Reshaping a minibinder against a 4Fe-4S binding protein

The starting design is a helical minibinder of 88 residues that rests against a loop-rich face of its target, a 4Fe-4S binding protein from Eubacteriales.

Target sequence: MEKKKKKNPLFDYKVCIACGVCYQACPTSCIQLSKTDLDRYKKAYPKVEKNEACISCGICSKVCPIDAIAMIEE

Starting design: SMKVDALKDIFKIMAKNMGKNNDGVTQKDAKKAFNDFVDGVKDADGDEKKIDKPAKKVGKSMVKIMDDLDAKKLKKGFMKYALKIMNS

The two are predicted to dock like this:
Amino acid sequence: MEKKKKKNPLFDYKVCIACGVCYQACPTSCIQLSKTDLDRYKKAYPKVEKNEACISCGICSKVCPIDAIAMIEE
Amino acid sequence: SMKVDALKDIFKIMAKNMGKNNDGVTQKDAKKAFNDFVDGVKDADGDEKKIDKPAKKVGKSMVKIMDDLDAKKLKKGFMKYALKIMNS
């Protein structure tokens, strides 16, 4: 990565309800829904899979209805 | 009202996604929790103080549905979101 200041979404999985709104809203489709072992039931929590496609727009954070996403500098 | 309808539409999409993509979650359970919240927002009729109780209830419902979530943060998030839509 270049040294320019890129902001990446940081997901708070104690707040995230796996509603998929951020996935649907991402303009570059860099977020994927993946099942994880965060709980005893596998939930399709969002995560960035194509970091190079993230344009640091913050739309995912803005559309999250419960403020589970923060944009954090690398 | 139209704003209540907009809130219902957004939560309908959320419930569908939650049921489709998550093991142990049904669209029916999520939809009921969200519909109860929308009814509470409608009954509050613009009084922010009256949204606190419905927001607390839907937050607790999400903990039951999704497990291992922070109910206080969920309450604040749902309350903030409902006010955002209703005041838009």

The binder's first helix lays Met14 and Met18 on a nonpolar patch formed by target Ile17, Cys19, Val21 and Pro65. In the following loop, Asn22 hydrogen bonds to the target backbone and Asp23 pairs with target Lys35. The fourth helix covers target Val15, Pro65 and Ile66. All structures and outcomes here are computed predictions, not assay results. Each mutant is built on the working design, the best sequence so far, and compared with it.

The first mutant changes aspartate 23 to arginine, aspartate 70 to histidine and tyrosine 81 to phenylalanine. What this does to predicted binding is weaken it sharply, leaving no reliable pose. Arginine would put a positive charge beside target Lys35, where Asp23 makes a salt bridge, though the other mutations may share the blame.

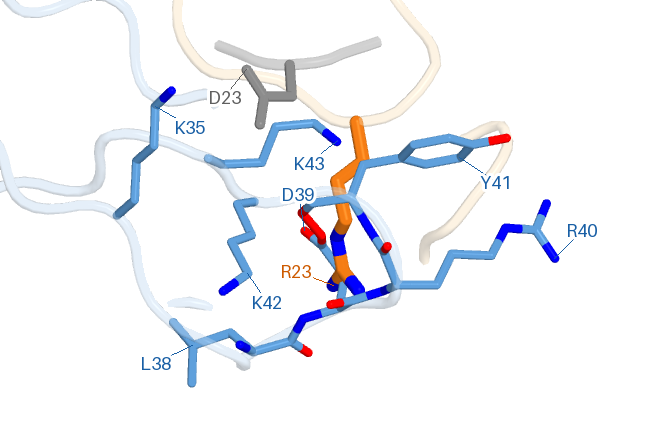
Aspartate 23 (gray) to arginine (orange), overlaid on the earlier pose, with target residues including Lys35 and Lys42 in blue. The close-ups each come from a single predicted structure, whose polar contacts are dashed; a bond that most other predictions lack is treated as absent in the text.

Changing phenylalanine 34 to valine, lysine 73 to tyrosine and phenylalanine 78 to valine seems to hurt predicted binding badly. The mutant cannot be placed with confidence. Plausible costs are Lys73's salt bridge to target Asp12 and the large ring that Phe78 rests on target Ile66.

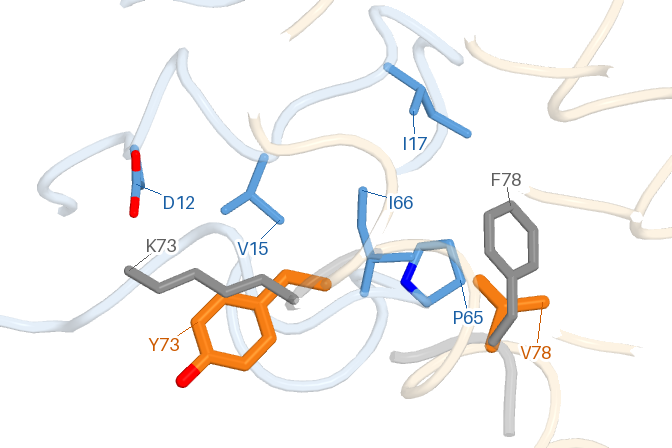
Lysine 73 to tyrosine and phenylalanine 78 to valine, overlaid on the earlier pose near target Asp12, Val15 and Ile66.

Predicted affinity for the methionine 66 to tyrosine mutant stays about the same. Both side chains touch target Ile17 and Lys43. Tyrosine adds a hydrogen bond to the Ile17 backbone and trades target Tyr45 for Tyr41, but gains and losses across the interface appear to cancel. The working design keeps methionine.

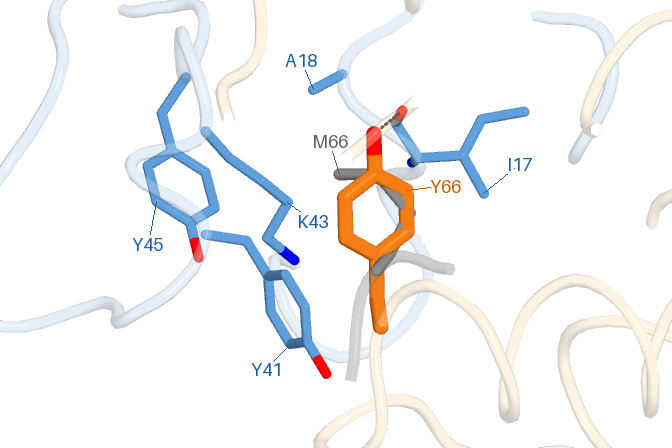
Methionine 66 to tyrosine, with target Ile17, Tyr41, Lys43 and Tyr45.

In terms of predicted binding, changing glycine 77 to tyrosine, lysine 80 to tyrosine and lysine 84 to glutamine is a large step backward. No dependable pose emerges. Gly77 sits just off target Pro65 and Ile66, where a ring may not fit, and replacing Lys80 removes the charge that pairs with target Asp67.

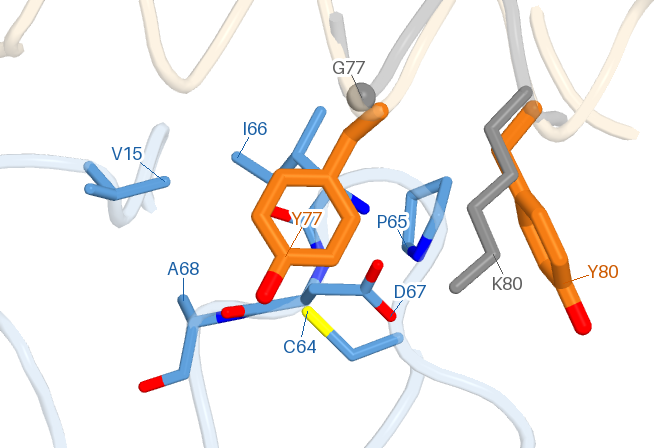
Glycine 77 and lysine 80 to tyrosines, overlaid on the earlier pose near target Pro65, Ile66 and Asp67.

Versus the working design, the mutant with aspartate 23 to valine, glycine 24 to alanine and aspartate 70 to glutamine is predicted to bind far worse. Its placement is uncertain. Valine cannot form a salt bridge with target Lys35, and the mutations may also disturb loops that hydrogen bond to the backbone of target Lys42 and Lys14.

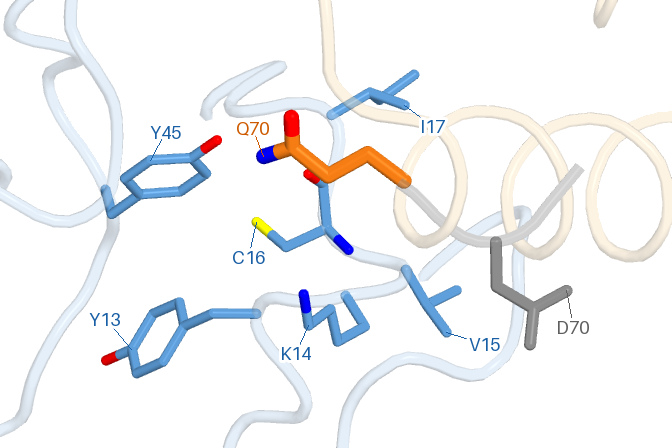
Aspartate 70 to glutamine, overlaid on the earlier pose near target Lys14 and Val15.

The methionine 14 to alanine mutant behaves as an improved binder in the prediction. Methionine touches target Cys19, Val21 and Pro65, while alanine reaches only Cys19. However, binder Ile10 now meets Val21 and binder Phe11 meets Pro65, suggesting that a smaller side chain lets the helix settle against the patch. This becomes the working design.

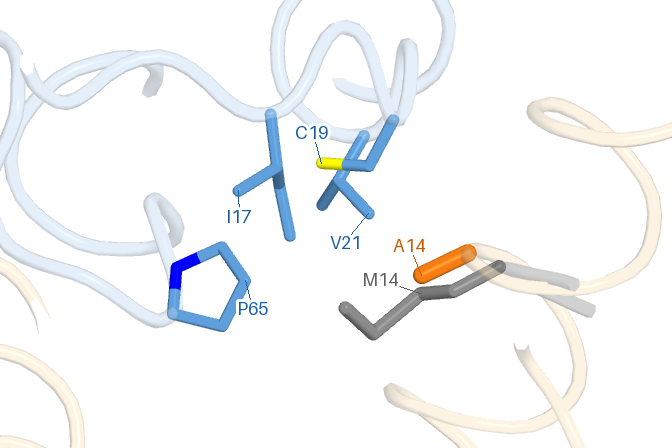
Methionine 14 to alanine, with target Cys19, Val21 and Pro65.

Predicted affinity for the isoleucine 10 to threonine mutant goes down. Isoleucine leans on target Val21, whereas threonine touches target Pro65 instead. A smaller, more polar side chain probably suits this greasy surface less well, and Ile10 stays.

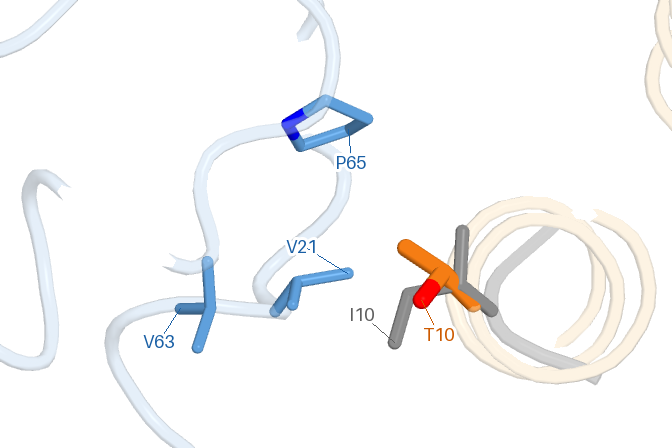
Isoleucine 10 to threonine, with target Val21, Val63 and Pro65.

Next come methionine 66 to tyrosine, aspartate 67 to proline and aspartate 70 to glutamate, which together seem to do little to predicted binding. Tyrosine and proline both meet target Tyr41, but position 66 leaves target Ile17 and Tyr45, and position 70 loses its backbone hydrogen bond to target Lys14. It looks like an even trade, and the mutant is set aside.

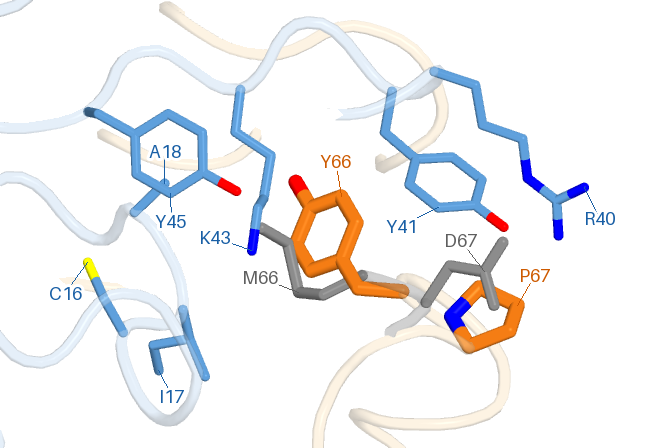
Methionine 66 to tyrosine and aspartate 67 to proline, with target Ile17, Tyr41 and Lys43.

With aspartate 23 to asparagine, aspartate 70 to glutamate and lysine 73 to glutamine, predicted affinity falls steeply. There is no trustworthy pose to inspect, but the neutral amides cannot maintain the salt bridges to target Lys35 and Asp12, which may explain the drop.

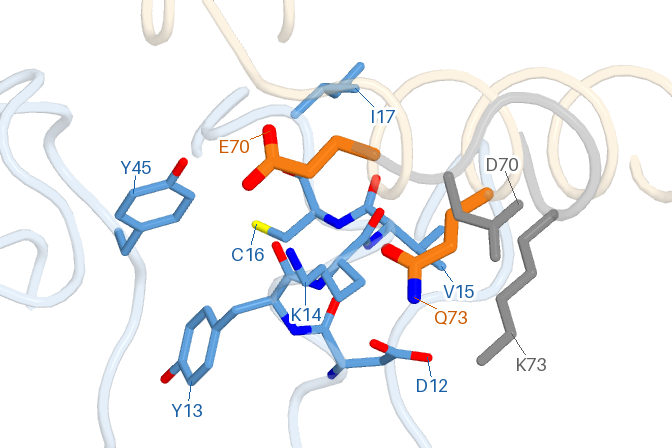
Lysine 73 to glutamine and aspartate 70 to glutamate, overlaid on the earlier pose near target Asp12 and Lys14.

Changing aspartate 9 to lysine, alanine 14 to methionine and aspartate 23 to glutamate is a large setback for modelled binding, and the pose becomes unreliable. Asp9 has no lasting target contact. Methionine reverses the earlier gain near target Cys19, while glutamate keeps its charge but may be too long for the site beside target Lys35.

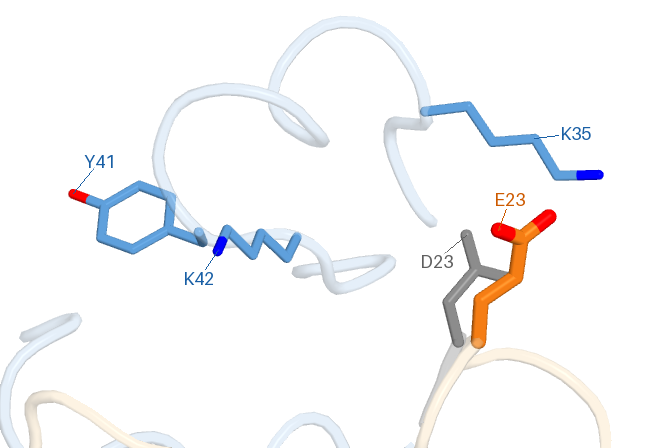
Aspartate 23 to glutamate, with target Lys35, Tyr41 and Lys42.

Versus the working design, the mutant with alanine 14 to isoleucine, aspartate 67 to glutamate and leucine 69 to phenylalanine is expected to bind far worse. Each mutation adds bulk, near target Cys19, Tyr41 and Lys14 respectively. Crowding is possible, but without a firm pose the cause remains open.

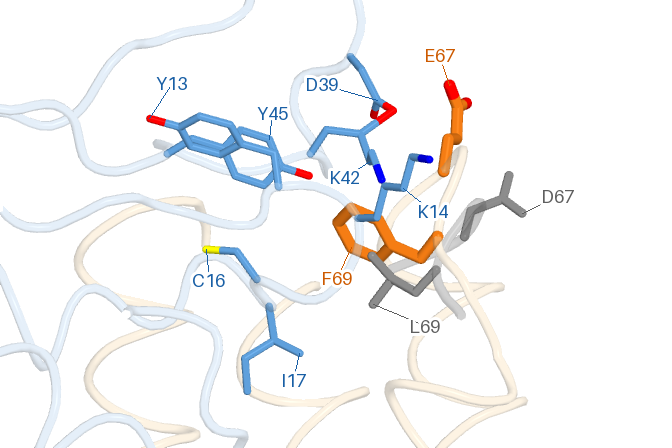
Leucine 69 to phenylalanine and aspartate 67 to glutamate, with target Lys14, Asp39 and Tyr45.

The mutant with isoleucine 65 to tyrosine, methionine 66 to tyrosine and tyrosine 81 to phenylalanine is modelled as an improved binder. Where Ile65 only grazes target Lys43, Tyr65 hydrogen bonds to it through the binder backbone. Tyr66 bonds to the backbone of target Ile17, and Phe81, lacking a hydroxyl, adds target Val63 to its contacts with Cys64 and Pro65. Tyr66 alone was neutral earlier, and no single mutation can claim the gain. All three carry forward.

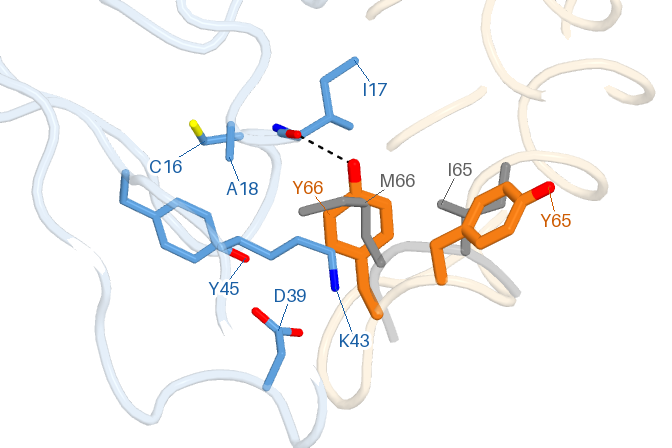
Isoleucine 65 and methionine 66 to tyrosines, with target Ile17, Asp39 and Lys43.

What alanine 6 to phenylalanine, asparagine 35 to aspartate and aspartate 67 to proline do to predicted binding is strengthen it. Binder Asp67 pairs with target Arg40 but also sits near the like charge of target Asp39. Proline gives up both and rests on target Tyr41. Relief of that repulsion may help, since binder Phe6 only brushes target Val63 and binder Asp35 makes no lasting contact, but the effects are not separated. All three join the working design.

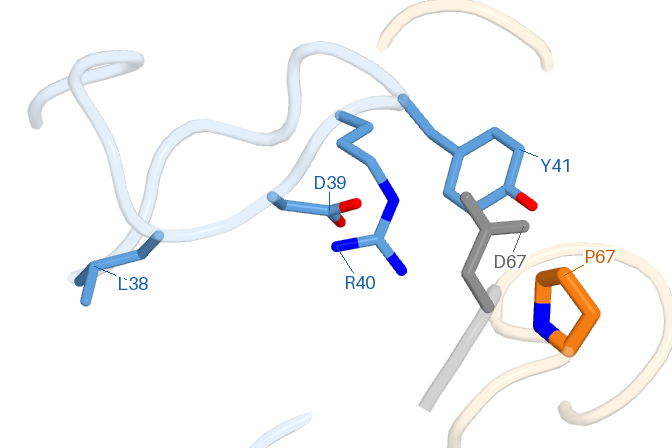
Aspartate 67 to proline, with target Asp39, Arg40 and Tyr41.

The asparagine 22 to histidine change seems to hurt predicted binding greatly. Asparagine hydrogen bonds to the backbone at both target Ala18 and Ala44, while histidine keeps only the Ala18 bond. Next door, binder Asp23 loses its salt bridge to target Lys35 and its backbone bond to target Lys42. The compact amide apparently positions this loop in a way the ring cannot.

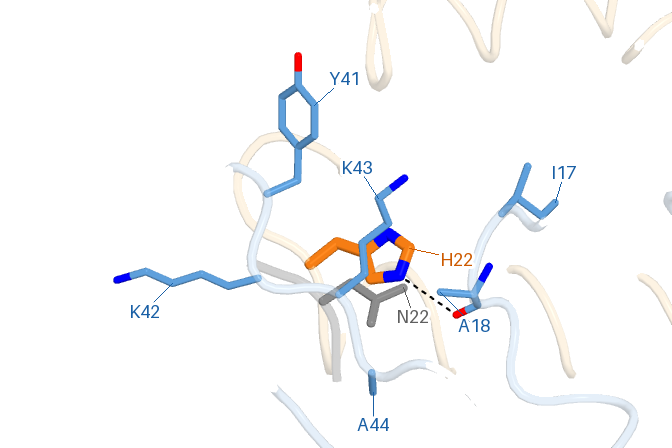
Asparagine 22 to histidine, with target Ala18, Lys43 and Ala44.

For tyrosine 66 to leucine, lysine 80 to serine and phenylalanine 81 to leucine, predicted affinity goes far down, with no convincing pose. Leucine lacks the hydroxyl that bonds to target Ile17, serine has no charge for target Asp67, and the ring over target Val63, Cys64 and Pro65 is gone. Any of these could matter.

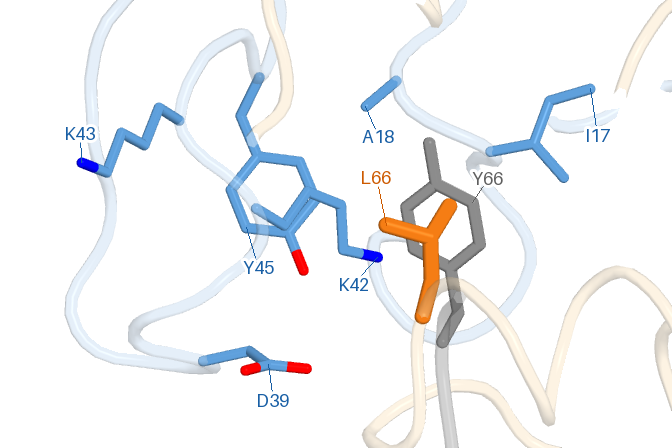
Tyrosine 66 to leucine, with target Ile17, Lys43 and Tyr45.

In terms of computed binding, changing methionine 18 to isoleucine, tyrosine 65 to serine and lysine 84 to glutamine is a large step backward. Isoleucine still touches target Ile17 and Cys19, but position 65 loses its hydrogen bond to target Lys43, and position 84 its bond to the backbone of target Lys62. Binder Asn21 and Asp23 also lose backbone bonds, so the disturbance seems to spread.

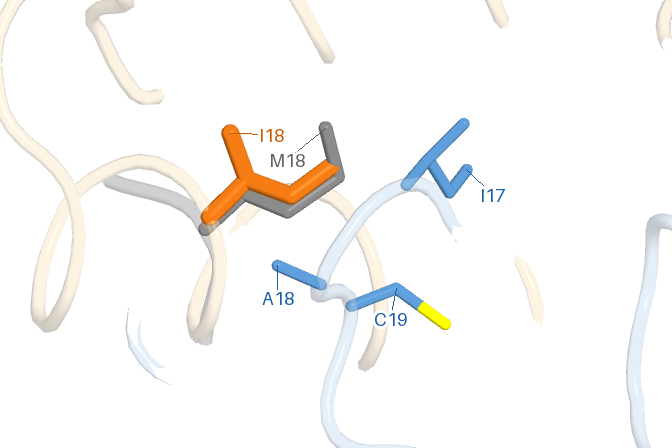
Methionine 18 to isoleucine, with target Ile17, Ala18 and Cys19.

Versus the working design, aspartate 23 to asparagine is predicted to bind worse. Aspartate forms a salt bridge with target Lys35 and uses its backbone to bond to target Lys42 and Lys43, whereas asparagine only skims the site. The two are nearly the same shape, so this single mutation points to the value of the negative charge.

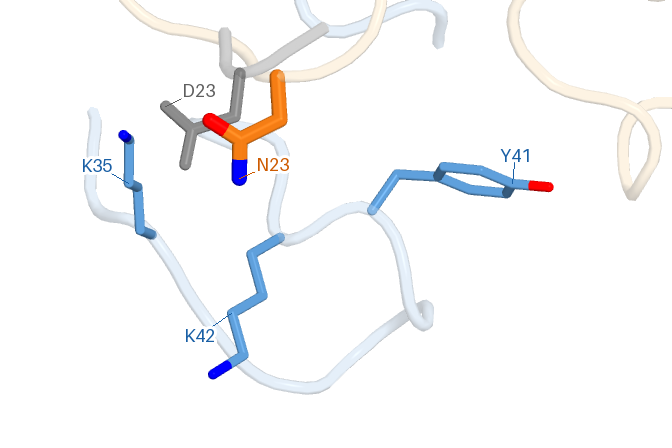
Aspartate 23 to asparagine, with target Lys35, Tyr41 and Lys42.

The mutant with asparagine 21 to leucine, leucine 74 to isoleucine and phenylalanine 81 to tyrosine behaves as a severely compromised binder in the prediction. Position 21 loses its backbone hydrogen bond to target Lys35, and position 74 keeps target Ile66 but lets go of Val15. Tyrosine touches the same residues as phenylalanine, so the contacts do not reveal its part.

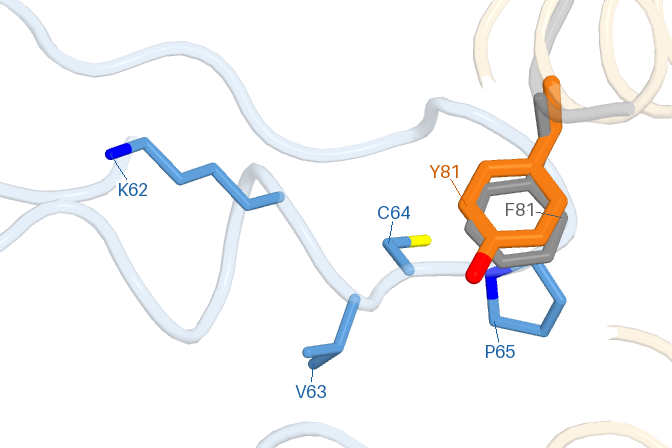
Phenylalanine 81 to tyrosine, with target Val63, Cys64 and Pro65.

The best design overall is the working design carrying Phe6, Ala14, Asp35, Tyr65, Tyr66, Pro67 and Phe81. It is predicted to bind far better than the start, with a confidently modelled interface.

Final design: SMKVDFLKDIFKIAAKNMGKNNDGVTQKDAKKAFDDFVDGVKDADGDEKKIDKPAKKVGKSMVKYYPDLDAKKLKKGFMKFALKIMNS

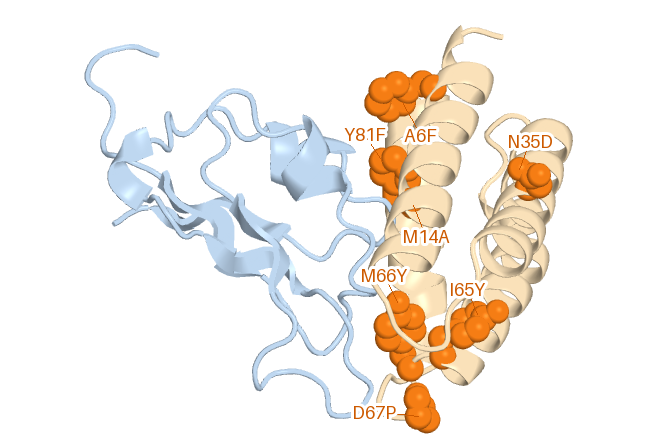
The final complex, with the target pale blue, the binder pale orange and side chains that differ from the start as orange spheres.

Against this target, the predictions favor nonpolar cover with a precise polar anchor. The clearest evidence comes from single mutations in the binder: a small alanine at 14 over target Cys19, a hydrophobic isoleucine at 10 beside target Val21 and Pro65, asparagine at 22 to bridge the backbone of target Ala18 and Ala44, and a negative aspartate at 23 facing target Lys35.

With less certainty, because the evidence comes mostly from combined mutations, they favor binder tyrosines at 65 and 66 near target Lys43 and Ile17, and proline at 67 against target Tyr41. On the binder's fourth helix, they favor nonpolar Leu74, Phe78 and Phe81 over target Val15 and the stretch from Val63 to Ile66, with a positive Lys80 opposite target Asp67. They argue against adding bulk at binder position 14, making 10 polar, putting histidine at 22, or removing the charges that pair with the target.